Binder design against a Rotaria sordida 3-hydroxyacyl-CoA dehydrogenase domain

The target is the 3-hydroxyacyl-CoA dehydrogenase NAD binding domain-containing protein from Rotaria sordida.

Target sequence: MATSSIANKMNSSLGRTIKTVTVIGGGLMGSGIAQVAAETNHQVIIVDQKQEFLDKSLNIIQTSLKRIIKKKFEQDQQGGEKYFNDVKNRIKTTTNVNDAVQSTDIVIEAIIENLETKQKLFKQIDQVAPKYIY

Starting binder sequence: LFELLRAIIERAVRDGRVEELKKIKMFMRTDDYDAVAFIEDVRREGDRYIATVTIYIRPKGSDKWEPITVKLPFKAAPPSAQ

A model of the two together, with the target as the first chain:
């Protein structure tokens, strides 16, 4: 069996630095994911169908960031402003999913799926290479 | 990867959105592999949480996905450090 060879290659691939994260869906879940990814030094692209949804997602993130900064940088206003701007600058938005997934390290689909949908996805995985939009 | 997953899971626990987290797909494509990750479970054990994550990996040129299940322990973010 080539299990140990596959495991070695898999460890190398899984150990790669994740730099860019694409989040599909700008709802509450997607906004939270995008925020923590940006806070942990990742470049983030949020994808949704309409700019209106992306604008709402950015507002959710910025409001949450301001609460965090108020607590963590209580006595360091300049550090708080730098943190806010650094996190904000790591987040981009687009309505064009193809642009967002072509050069990203990981795609997170923040679309709510029930158990039946998950089971359907497993069947698709067994039958066909992923053809979901990157 | 696991650092990002830990941060995402910790946020979901704080927000009370773990059940929503179990329904999302995390998909990764590299030069050598395709991977899909699922958050199967997040349980509290004492003062820690343990997340069960299954990652399906397929080498390029293969049509077969191989699962790997890992457990990721973490503490809730301490209030004084946040």

Every structure and binding effect described here is computed, not measured.

The first variant is Ile24Leu + Ala35Ile + Phe38Thr. Binder Ile24 touches target Ala110, Ala35 has no steady partner, and Phe38 meets target Lys118, Leu121 and Phe122. Within the binder, these changes leave predicted affinity about the same, and the starting design stays. Leu24 adds target Met29 and Ile33, and Ile35 reaches Leu14, while Thr38 loses contact. Gains and losses may cancel.

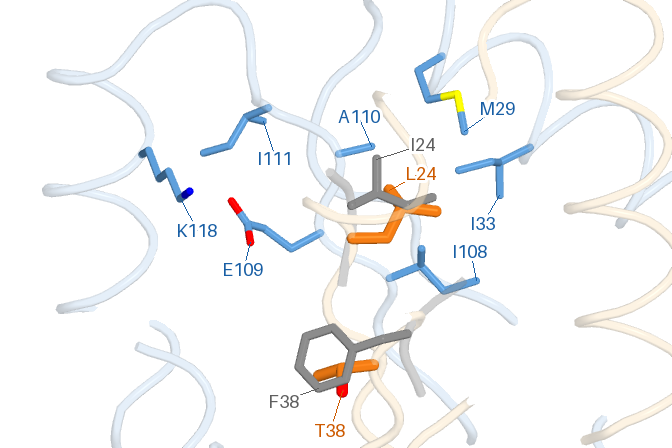
Ile24Leu and Phe38Thr near target Met29, Ile33, Ala110 and Lys118, with old side chains gray, new ones orange and target residues blue. The close-ups each come from a single predicted structure, whose polar contacts are dashed; the text follows the consensus of the predictions, so the two can differ.

Leu1Met + Ile24Leu pairs the same leucine with a change at binder Leu1, which grazes target Leu14, Ile18 and Ile106. Modelled with the target, this variant is seemingly a stronger binder and becomes the best design so far. Met1 lies against target Ser13, Leu14 and Ile18, with backbone hydrogen bonds to Leu14 and Arg16, and Leu24 again adds Met29 and Ile33. Flexible methionine may seat the terminus better, though neither substitution is isolated.

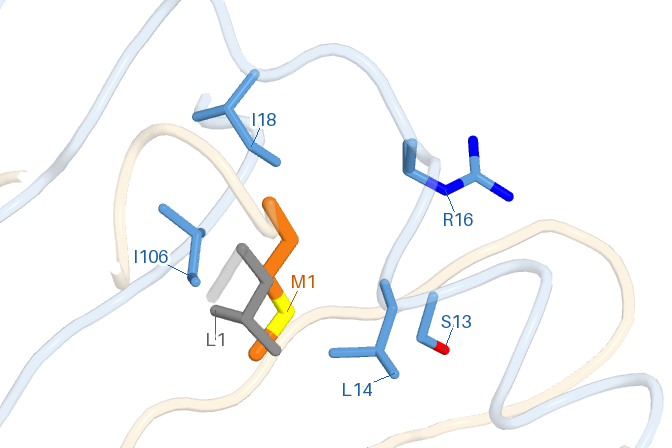
Leu1Met beside target Leu14, Arg16 and Ile18.

Met1Trp + Arg11Asn + Tyr33Asp alters that terminus, binder Arg11, which contacts target Gln35 and Val36, and binder Tyr33, which contacts target Lys9 and Ser13. The variant's predicted affinity falls sharply. Trp1 keeps only Leu14 and loses both backbone bonds, while Asn11 and Asp33 lose hydrogen bonds to Gln35 and Lys9, respectively. The bulky ring may unseat the terminus.

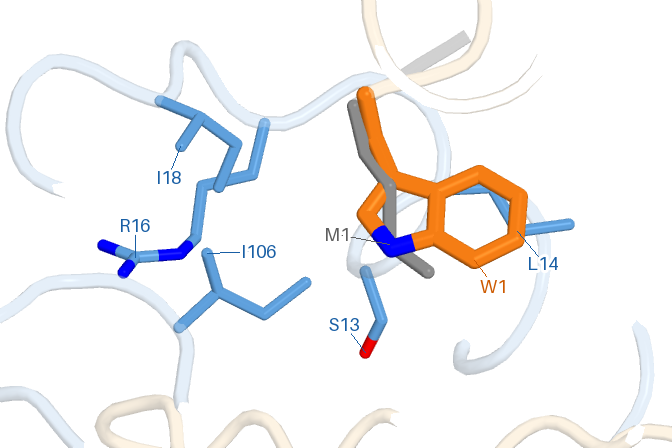
Met1Trp beside target Leu14, Arg16 and Ile18.

Ile8Lys + Leu24Lys replaces two binder residues that share target Ile33. These changes are predicted to decrease affinity greatly. The model finds no reliable bound arrangement, probably because burying charges against a nonpolar patch is costly.

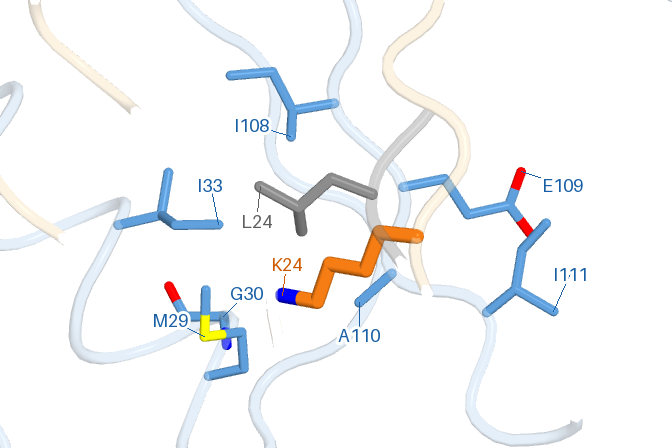
Leu24Lys laid onto the earlier design's pose, near target Met29, Ile33 and Ala110.

Arg11Trp + Leu24Ile removes the arginine's hydrogen bond to target Gln35 and restores the original residue beside target Met29, Ile33 and Ala110. The modelled variant appears to bind more strongly and is carried forward. Trp11 spans Met29, Gly32 and Val36 on a target helix, while Ile24 gives up Met29. The ring plausibly helps by covering the space that glycine leaves open.

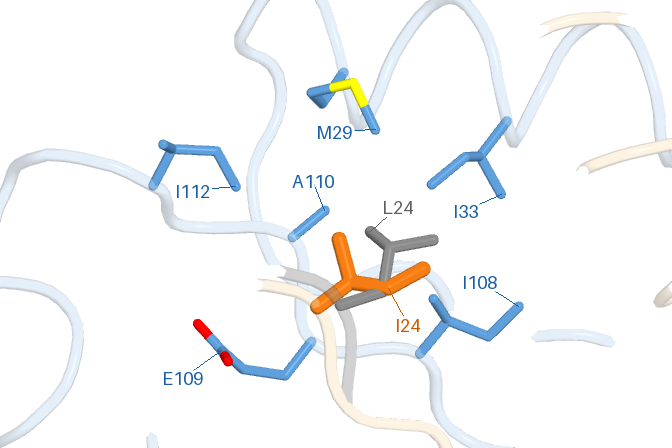
Leu24Ile among target Met29, Ile33 and Ala110.

Met26Gln + Phe38Trp changes binder Met26, which rests on target Ile108, and Phe38, now without a steady partner. Predicted affinity decreases. The binder shifts, Trp38 reaches target Leu121, and Gln26 only skims Ile33, Ile108 and Glu109. A polar amide probably suits these isoleucines poorly.

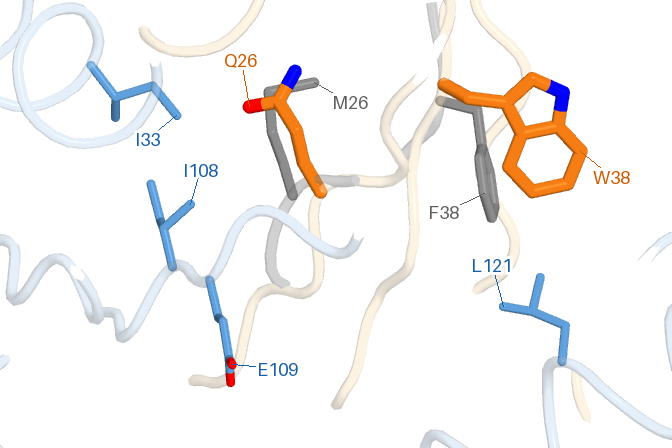
Met26Gln and Phe38Trp near target Ile108 and Leu121, with the old binder laid onto the new pose.

In Glu10Ala + Phe27Tyr + Met28Arg, binder Glu10 starts without a steady partner, Phe27 pairs with target Val107, and Met28 touches target Ser13 and Arg16. The changes do not appreciably alter predicted affinity and are not kept. Tyr27 retains the backbone pairing but moves its ring to target Tyr132, and Arg28 hydrogen-bonds to the backbone of Leu14 and Arg16. Contacts lost elsewhere may offset these.

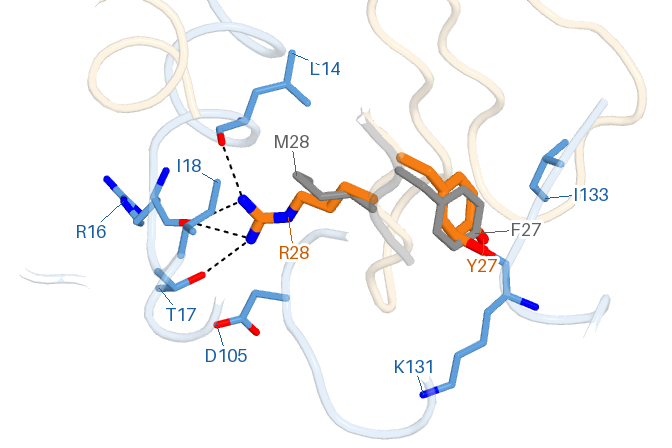
Phe27Tyr and Met28Arg near target Leu14, Arg16, Ile18 and Ile133.

Met1Val + Val70Ile changes the binder's hydrogen-bonded terminus and Val70, which touches target Met10. In the model, this variant is seemingly a weaker binder. Val1 retains only target Ile18, without the backbone bonds, and Ile70 hardly reaches Met10. Short, branched valine may fit where methionine cannot be spared, yet cover too little of the site.

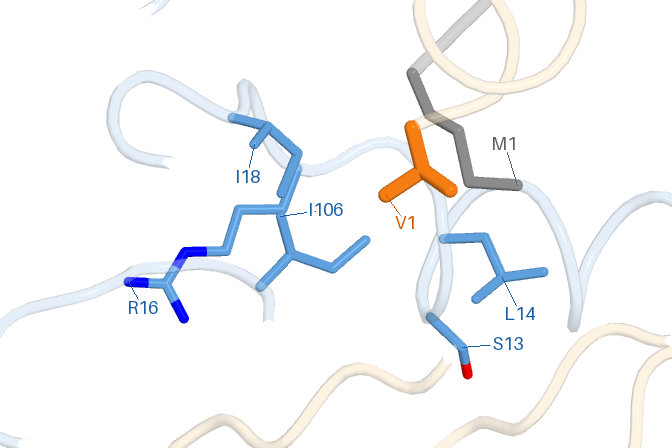
Met1Val beside target Leu14, Arg16 and Ile18.

Ile9Leu + Met26Phe + Phe27Tyr involves binder Ile9, which has no steady contact, and the strand residues facing target Ile108 and Val107. Predicted affinity increases, making this the best design so far. The binder shifts and Phe26 covers target Ile106 and Ile108. Tyr27 keeps Val107, adds Tyr132 and Ile133, and hydrogen-bonds to Glu109, while Leu9 stays clear. Tyr27 brought no net gain in its earlier combination, so Phe26 may contribute, or the rings may work together.

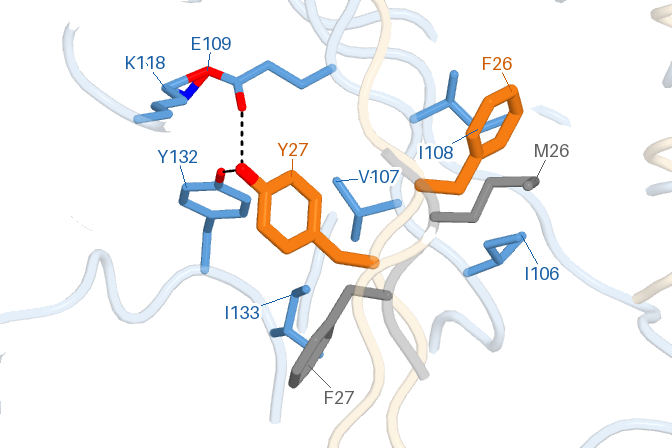
Met26Phe and Phe27Tyr along target Ile106 to Glu109, near Tyr132 and Ile133.

Glu20Asp + Ile57Asn changes binder residues touching target Met29 and Met10, respectively. Together they leave predicted affinity essentially unchanged and are set aside. The binder shifts, Asp20 keeps Met29, and Asn57 trades Met10 for a hydrogen bond to target Ser13, which may compensate.

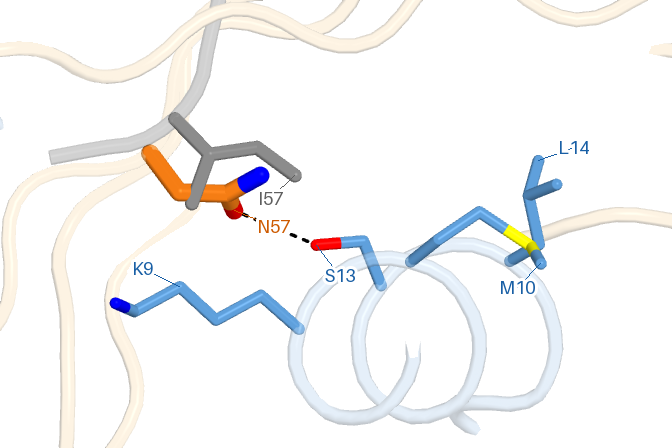
Ile57Asn near target Met10 and Ser13.

Phe26Leu + Ile57Ser shrinks the binder side chains on target Ile106 and Ile108 and on target Met10. The modelled variant appears to be a far weaker binder. The pose moves, and Leu26 still touches both isoleucines, but Ser57 only brushes target Ile6 and Met10. Less nonpolar surface at both sites is a plausible cause, though their shares cannot be separated.

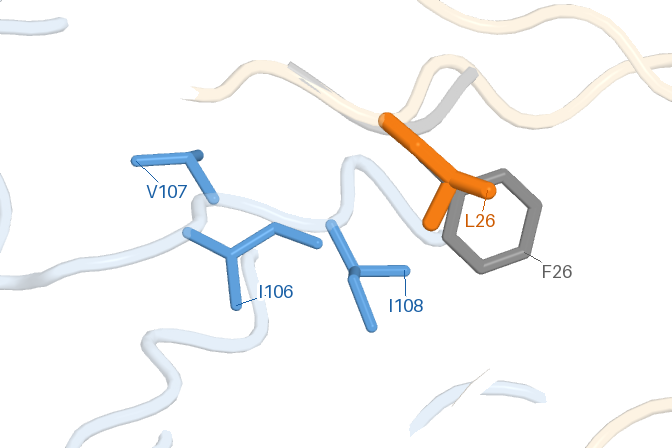
Phe26Leu beside target Ile106, Val107 and Ile108.

In Met28Arg + Asp41Gly + Ile57Val, binder Met28 starts on target Leu14, Ile57 on target Met10, and Asp41 without a steady partner. Predicted affinity is maintained, and the best design so far stands. Arg28 exchanges Leu14 for target Ile18 and a hydrogen bond to the Asp105 backbone, apparently an even trade. Val57 keeps Met10.

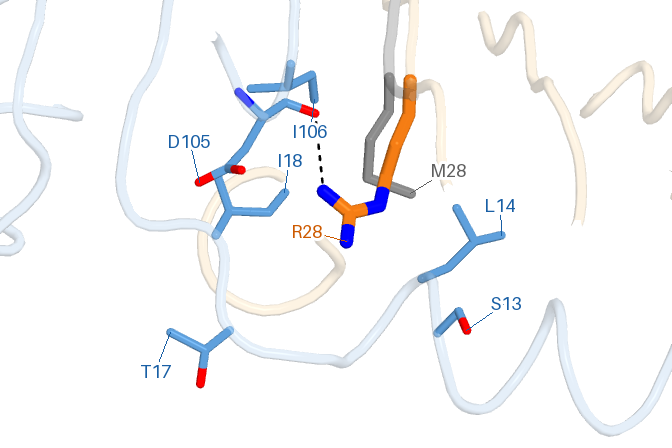
Met28Arg near target Leu14, Ile18 and Asp105.

Lys23Gln + Tyr56Pro replaces binder Lys23, against target Ile112, and Tyr56, now without steady contact. The changes have little effect on predicted affinity and are not adopted. Gln23 still touches Ile112, suggesting that this contact needs no charge.

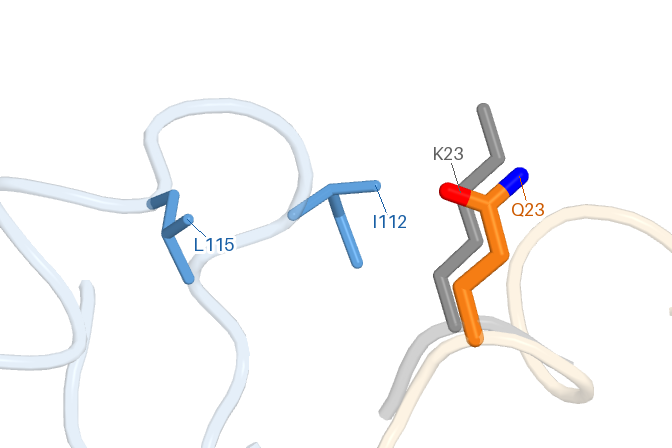
Lys23Gln near target Ile112 and Leu115.

Ala7Asn + Arg17Gln + Tyr33Phe alters binder Arg17, on target Met29, and two loose contacts: Ala7 near target Val36 and Thr40, and Tyr33 along the target's first helix. As modelled, the variant seems no different as a binder and is not kept. Asn7 reaches Thr40, Gln17 retains Met29, and Phe33 meets Met10, Ser13 and Leu14. Binder Leu4 loses target Val21, perhaps cancelling the gains.

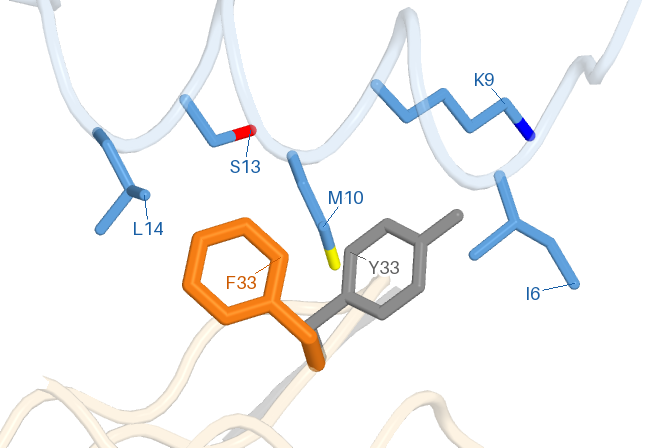
Tyr33Phe near target Met10, Ser13 and Leu14.

Ala7Asn + Met28Arg + Ala81Asp revisits the binder positions near target Thr40 and Leu14 and changes Ala81, which has no steady partner. Predicted affinity holds level, so nothing is carried forward. Asn7 and Arg28 repeat their contacts with target Thr40, Ile18 and Asp105, and binder Leu4 again loses Val21, possibly another balanced exchange.

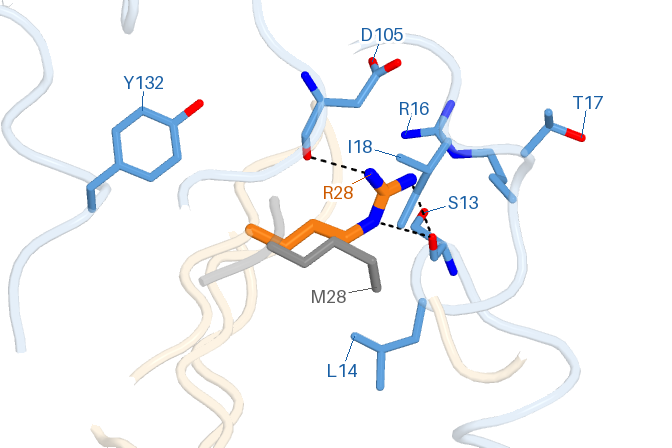
Met28Arg beside target Leu14, Ile18 and Asp105.

Ala7Leu + Asp63Gly changes the alanine near target Val36 and Thr40 and a binder loop residue with no steady contact. These substitutions leave predicted affinity about the same and are not retained. Leu7 reaches Thr40 while binder Leu4 loses target His42, hinting that extra bulk here merely displaces a neighbor.

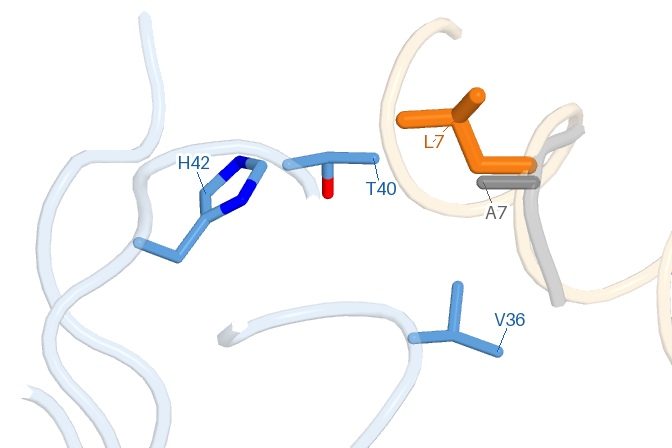
Ala7Leu near target Val36, Thr40 and His42.

The best design overall carries Leu1Met + Ile9Leu + Arg11Trp + Met26Phe + Phe27Tyr. It is predicted to bind far more strongly than the starting design, with a confidently modelled interface.

Final binder sequence: MFELLRAILEWAVRDGRVEELKKIKFYMRTDDYDAVAFIEDVRREGDRYIATVTIYIRPKGSDKWEPITVKLPFKAAPPSAQ

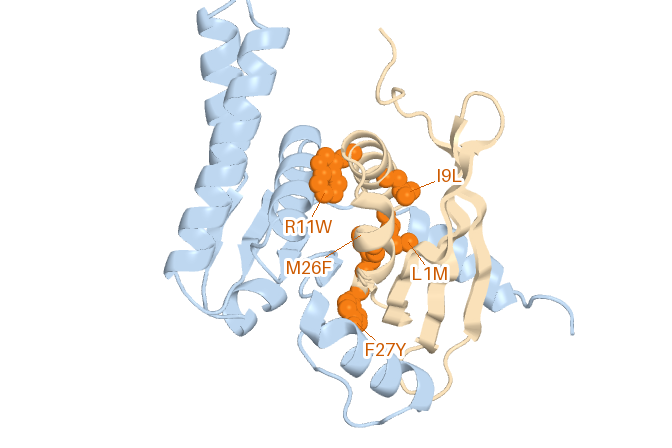
The final complex, with the target pale blue, the binder pale orange and side chains differing from the start as orange spheres.

The predictions favor a binder strand whose residues 25 and 27 pair with the backbone of target Glu109 and Val107, with phenylalanine at 26 over Ile106 and Ile108 and tyrosine at 27 toward Tyr132 and Ile133. They favor nonpolar cover for the target helix bearing Met29, Ile33 and Val36, from binder Ile8, Trp11 and isoleucine or leucine at 24. Methionine is preferred at binder position 1, whose backbone bonds to target Leu14 and Arg16. These preferences are inferred from combined substitutions.

Binder positions 7, 17, 20, 23 and 28 tolerate the replacements tried, and 57 accepts valine or asparagine, all without predicted gain. The predictions argue against lysines at 8 and 24 together, tryptophan or valine at 1, glutamine at 26, and shrinking 26 and 57 at once.